The target was a cytidine deaminase from Actinomycetes.

Target sequence: MESGFPAAEGFPGAAAMLLADDTVLVGTAPEVLNAGVELCHETEPFCAAYRMGQRLVASICLARHPDGRYLVLNPCGVCRERLAIQGPGVMVAVAHPDDPTTPTWKRLKDVHLDYWVTPAE

Starting nanobody, numbered sequentially like the target rather than by an antibody scheme: QVQLQESGGGLVQPGGSLRLSCAASGRISSIIIMSWFRQAPGKEREFVAVALSDDGYTFYADSVQGRFTVSRDDAKNTVYLQMNSLKPEDTAVYYCAILAIDSSYRLRRYWGQGTQVTVSS

Structure prediction before any mutation:
């Protein structure tokens, strides 16, 4: 599930999301003048999945380091919250503890310690 | 290593029914989804149905919604596809697929070899 994304100025990133029907959606964050209006990389594919009426199965966020490597970004709290509506079993990539370029995949519920919504049944 | 074995295909008349089975065996850590795809002659492989492991979520292609039912038996690592009200357009090779995490937390897709379904008078 690895894909290459073009680098942009600074630390550009990208997100990829897998839908239940095996469709892959991608998103990037547009450059803005004011940081207060930045959008996360996952905003675009999340919104697209909603419009398409499909369940997200897996999500990965990557950032391009200035040295050319692509690093796995652990989902931040905002990203984890957005994904929660898709179900506690959504797979999210986190960085391997020994190698930030290698994803390890976990269920969303396993990265939501003491989450405010109790999983159904 | 991991093997998927489909069964239950065959020749059936329009309006008939078939039940496909797919058993997964070998070294399997955690199965996330089990799904069915199909490929008709001269067409690209297309999504048919999916069953997620955690919450019983199922999703179907529009063309089979209401006629096909996917289910799984997690004790046997087996997914089923009940196909009712079959039409000539359903003629295809049906493939089982799983999405699973291995012991290194890598997300992997495995495919079966396919089983032929022919709907013809």
């Amino acid at each position: 599930m690895e894909s290459g994304f073009p680098a942009a100025e600074g630390f550009p990133g990208a997100a990829a999301m897998l839908l239940a029907d095996d469709t892959v959606l991608v998103g990037t964050a547009p450059e803005v003048l004011n940081a207060g209006v930045e959008l996360c990389h996952e905003t675009e594919p999340f919104c697209a999945a909603y419009r398409m009426g499909q369940r997200l199965v897996a999500s990965i966020c990557l950032a391009r380091h200035p040295d050319g490597r692509y690093l796995v970004l652990n989902p931040c709290g905002v990203c984890r919250e957005r994904l929660a509506i898709q179900g506690p079993g959504v797979m999210v990539a986190v960085a391997h503890p020994d190698d930030p370029t290698t994803p390890t995949w976990k269920r969303l519920k396993d990265v939501h310690l003491d989450y405010w919504v109790t999983p159904a049944e | 290593q991991v093997q998927l074995q489909e069964s239950g295909g065959g020749l059936v008349q329009p309006g008939g029914s078939l039940r496909l089975s797919c058993a997964a065996s070998g070294r399997i850590s955690s199965i996330i989804i089990m799904s069915w795809f199909r490929q008709a002659p001269g067409k690209e492989r297309e999504f048919v149905a999916v069953a997620l492991s955690d919450d019983g979520y199922t999703f179907y292609a529009d063309s089979v919604q209401g006629r096909f039912t996917v289910s799984r038996d997690d004790a046997k690592n087996t997914v089923y596809l009940q196909m009712n009200s079959l039409k000539p357009e359903d003629t295809a090779v049906y493939y089982c697929a799983i999405l699973a995490i291995d012991s290194s937390y890598r997300l992997r897709r495995y495919w079966g070899q396919g089983t032929q379904v022919t709907v013809s008078s």

All structures and binding outcomes here were predicted by computation, and none was measured in an assay.

The first mutant, L107->A in the binder's CDR3, was predicted to bind far more weakly than the parent sequence, meaning the best design so far. L107 had rested against target W105, and with alanine the complex could not be modelled reliably. A methyl group probably reached too little of the tryptophan ring to replace leucine's hydrophobic contact.

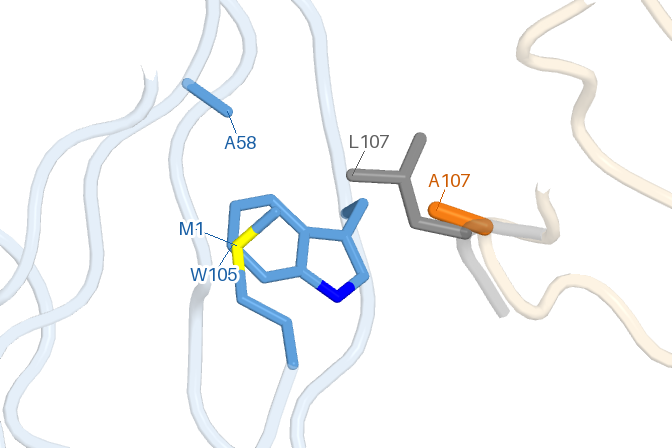
L107->A overlaid on the parent's pose near target M1, A58 and W105, with the old side chain gray, the new one orange and target residues blue. These views use one predicted model apiece and draw its polar contacts as dashes; the description keeps to bonds found in a majority of the models.

In CDR1, I32->T was expected to hurt badly. Isoleucine had packed against target M91, whereas the threonine mutant had no dependable placement. Both residues branch at the beta carbon, but threonine is smaller and carries a hydroxyl, which likely made it a poor partner for a greasy methionine.

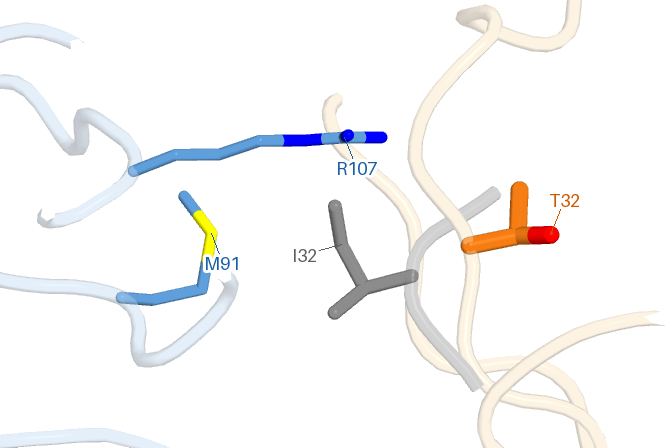
I32->T overlaid on the parent's pose, with target M91 and R107.

L99->F in CDR3 was predicted to be harmless. Leucine and phenylalanine both lay against target L18, so the ring seemed to repeat an existing hydrophobic contact. The parent sequence kept its leucine.

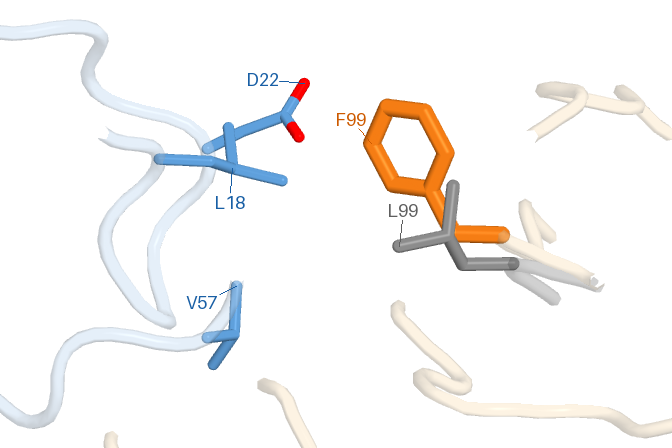
L99->F with target L18, D22 and V57.

The CDR1 substitution S30->E was predicted to strengthen binding. Serine had only grazed target R107, while glutamate formed a salt bridge with it. The longer reach and negative charge plausibly turned a near miss into a useful pairing, and this mutant became the parent sequence.

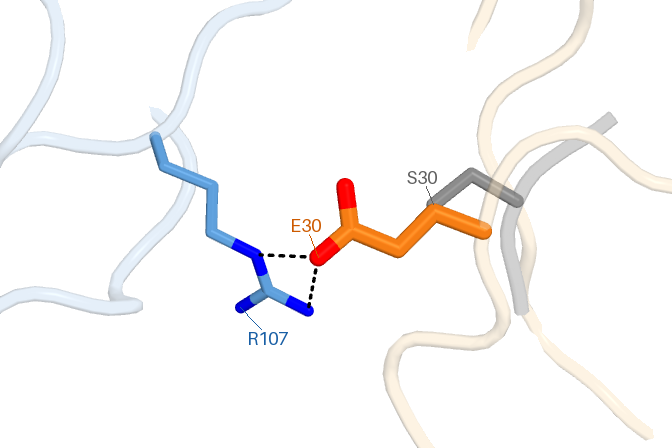
S30->E with target R107.

Next, R106->F in CDR3 scored about level with the parent sequence. The arginine had brushed target W105, and the phenylalanine settled against target T102 instead. That new contact brought no clear benefit, and the substitution was not kept.

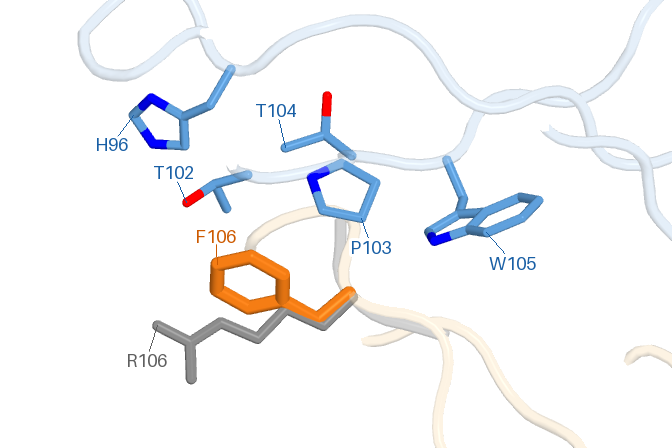
R106->F with target H96, T102, P103, T104 and W105.

A double mutant, S29->D in CDR1 with I101->L in CDR3, was predicted to bind more tightly. Binder position 29 had no lasting contact with the target as either residue. I101 had leaned on target W105, and leucine, which branches farther from the backbone, reached both W105 and M91. Broader hydrophobic coverage was a plausible explanation, but neither substitution was tested alone, so the credit could not be divided. Both entered the parent sequence.

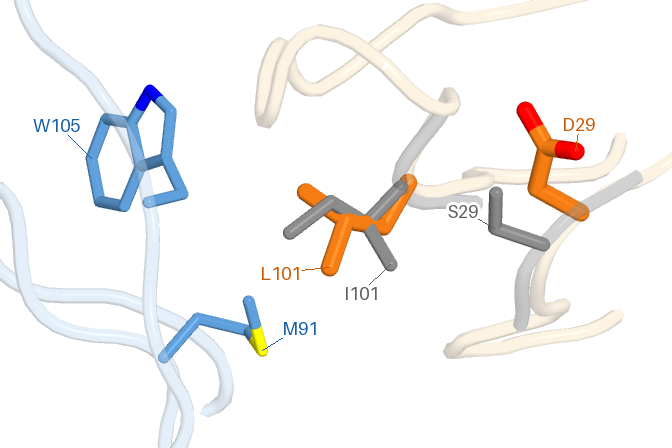
I101->L and S29->D, with target M91 and W105.

Combining D55->Q in CDR2 with L107->E in CDR3 was predicted to be very harmful. In the parent sequence, binder D55 formed a salt bridge with target R55, and binder L107 now lay against both M91 and W105 of the target. The mutant yielded no trustworthy binding arrangement. It removed a charge pair and put an acid at a hydrophobic site, and either could have caused the loss.

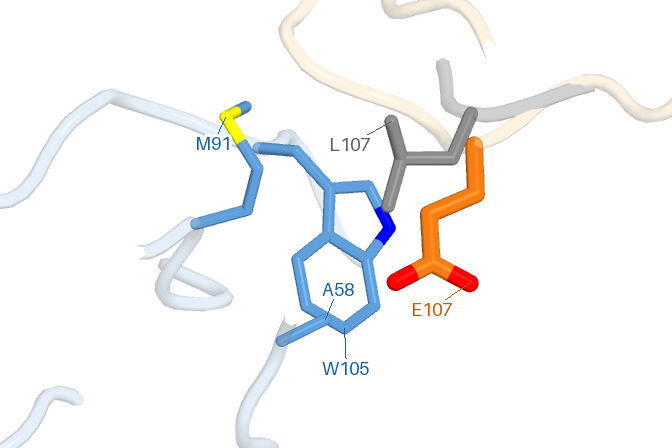
L107->E overlaid on the parent's pose, with target A58, M91 and W105.

L99->F in CDR3 was tried again on the updated parent sequence, and this time it was predicted to weaken binding. Here leucine made only glancing contact with target L18 and V57, while phenylalanine packed against L18. The contacts did not explain the decline, but the result showed that a substitution tolerated in one background can be costly in another.

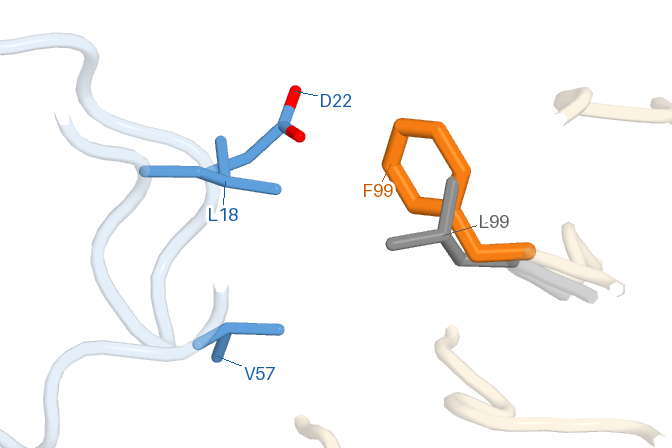
L99->F in the updated background, with target L18, D22 and V57.

The mutant carrying E30->R in CDR1 and L107->R in CDR3 was far inferior by the score. E30 had paired with target R107, and binder L107 had covered target M91 and W105, but the mutant could not be placed with confidence. Reversing the charge at position 30 probably invited repulsion, while arginine at binder position 107 brought charge to a nonpolar surface. Their separate effects remained unknown.

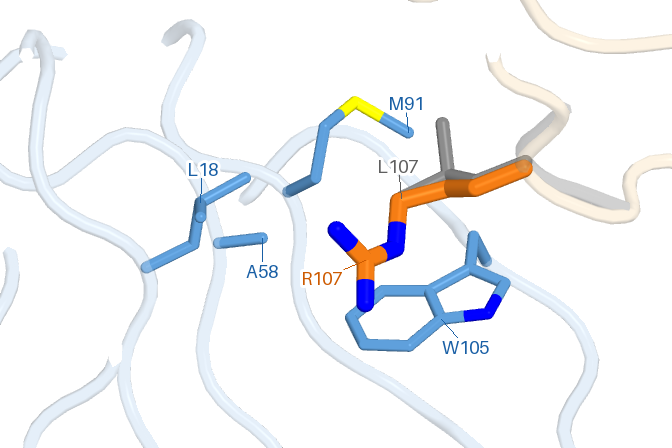
L107->R overlaid on the parent's pose, with target L18, A58, M91 and W105.

In CDR2, F59->W left predicted binding about unchanged. Phenylalanine had lain against target D21 and Q54, and tryptophan lay against G53 and Q54. The larger ring appeared to trade one neighbor for another, and F59 stayed.

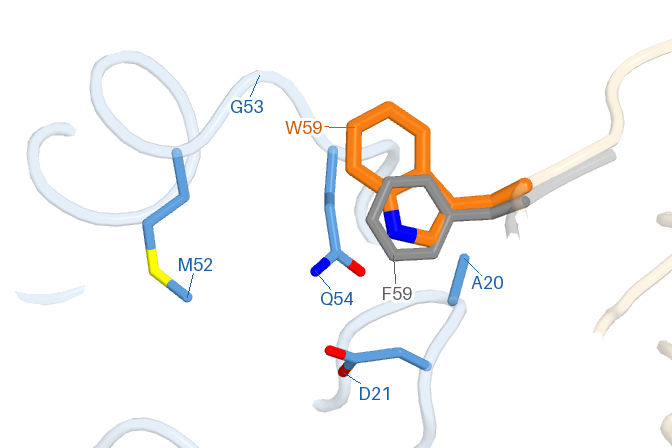
F59->W with target A20, D21, M52, G53 and Q54.

S104->F in CDR3 was expected neither to help nor to hurt. Both side chains only skimmed target T104, so the added hydrophobic surface apparently found little to cover. Serine was retained.

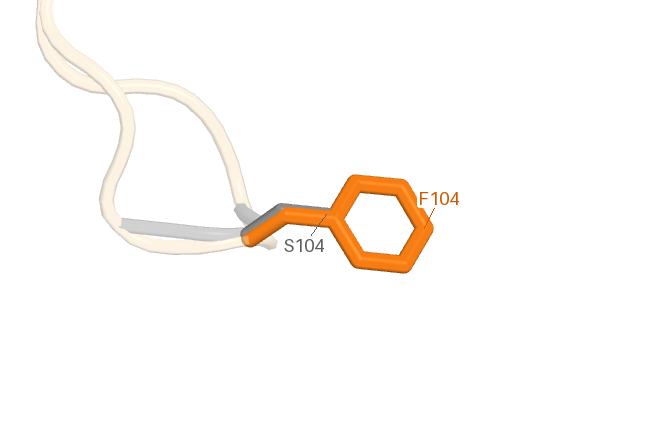
S104->F, with no target residue close enough to be drawn.

Removing a hydroxyl with Y105->F in CDR3 was predicted to be harmless. Either ring rested on target T104, and either residue made a backbone-to-backbone hydrogen bond with target W105. That bond does not involve the side chain, which likely explained why the hydroxyl was dispensable. The parent sequence was left as it was.

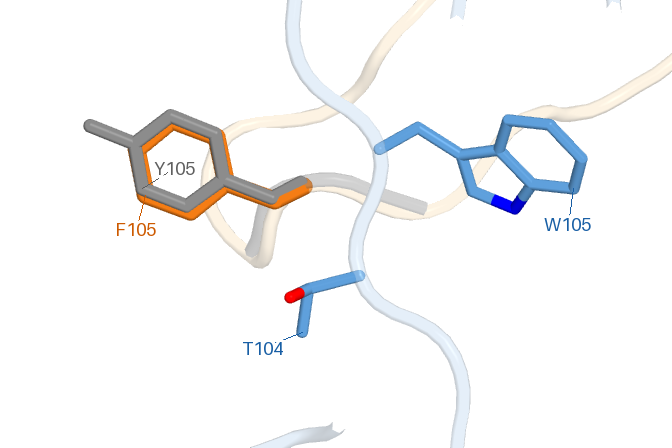
Y105->F with target T104 and W105.

With R109->Y in CDR3, the nanobody was predicted to bind much more weakly. Arginine had formed a salt bridge with target D22. Tyrosine packed against that aspartate and hydrogen-bonded to it, but a neutral partner seemed a poor replacement for an opposite charge. Binder Y57 also lost its contact with target A20, so the cost may have extended beyond the substituted site.

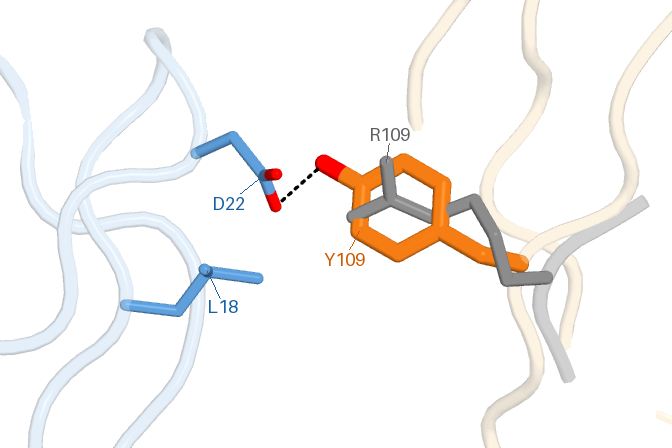
R109->Y with target L18 and D22.

Y57->L in CDR2 was expected to hurt. Tyrosine had packed against target A20 and R55 and hydrogen-bonded to the R55 backbone, whereas leucine made only faint contact with R55. Binder F59 also moved onto target R55, giving up D21 and Q54. Leucine probably lacked the reach and polar tip to serve this loop, and Y57 stayed.

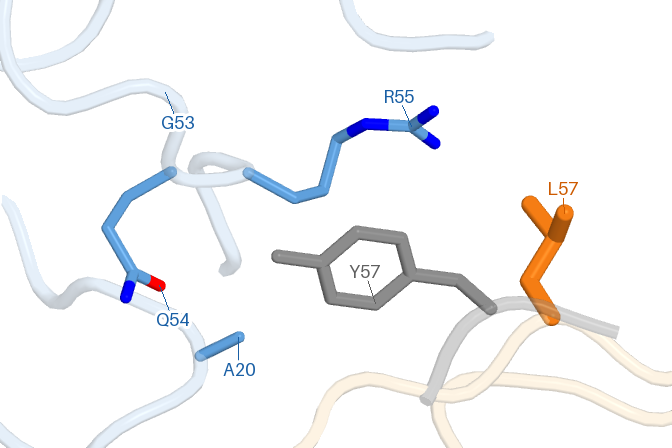
Y57->L with target A20, G53, Q54 and R55.

S103->P in CDR3 made no clear difference to the score. Neither residue consistently touched the target, and the loop apparently tolerated proline's restricted backbone without gaining from it. The substitution was not carried forward.

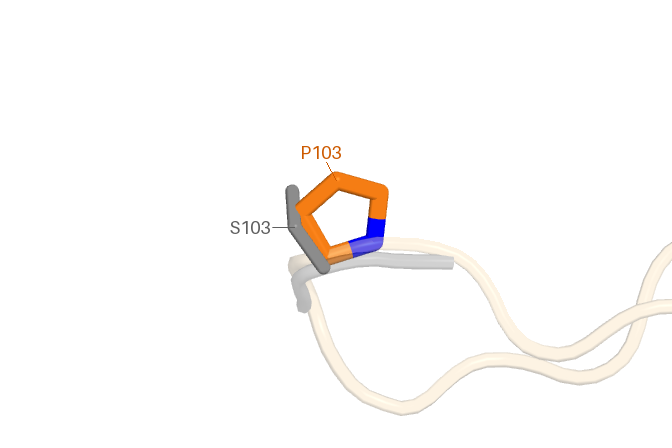
S103->P, with no target residue close enough to be drawn.

L52->Y in CDR2 was predicted to be helpful. Leucine had packed only against target R55. Tyrosine spread across target A20, R55, L56 and V57 and hydrogen-bonded to the backbone of R55 and L56. Around it, binder F47 and F59 gained contact with target A20, and binder D54 gained a salt bridge with target R55, while binder Y57 lost its A20 contact and its hydrogen bond to the R55 backbone. Tyrosine seemed to suit this site by combining a broad ring with a hydroxyl able to bond to exposed backbone. The substitution was kept.

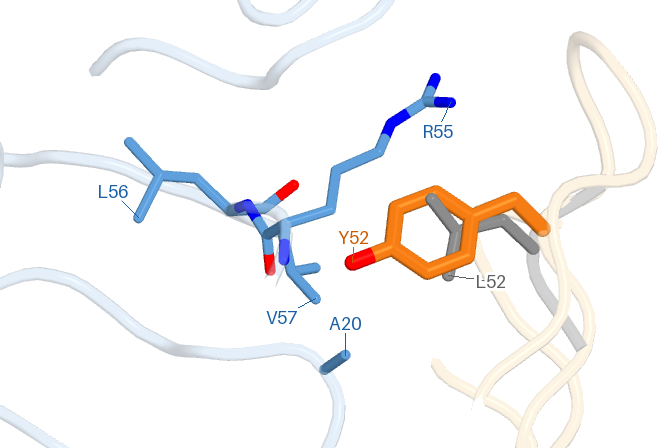
L52->Y with target A20, R55, L56 and V57.

That mutant was the best design overall, carrying S29->D, S30->E, L52->Y and I101->L. It was predicted to bind far more tightly than the starting nanobody, although its modelled interface was only moderately certain.

Final sequence: QVQLQESGGGLVQPGGSLRLSCAASGRIDEIIIMSWFRQAPGKEREFVAVAYSDDGYTFYADSVQGRFTVSRDDAKNTVYLQMNSLKPEDTAVYYCAILALDSSYRLRRYWGQGTQVTVSS

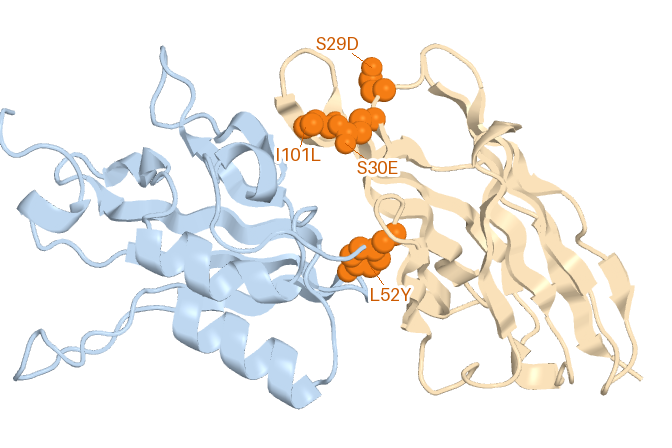
The whole final complex, with the target pale blue, the binder pale orange and side chains that differ from the start shown as orange spheres.

Taken together, the predictions favored sizeable nonpolar side chains over target M91 and W105, supplied by binder I32, L101 and L107. They favored opposite charges at the target's charged sites, with binder E30 facing target R107 and binder R109 facing target D22. Binder D54 and D55 also paired with target R55, although neither was tested alone. Around target A20 and R55 to V57, the preferred binder residues were tyrosines at positions 52 and 57, supported by an aromatic ring at 59. At binder position 105, either tyrosine or phenylalanine preserved the packing and the backbone hydrogen bond.

The predictions argued against smaller or more polar residues at binder positions 32 and 107, against replacing R109 with a neutral ring, and against leucine at 57. Charge at 107 and charge reversal at 30 also looked risky, though both were seen only in double mutants. Extra bulk offered no predicted gain at binder positions 59, 99 or 104, and at 99 it could hurt.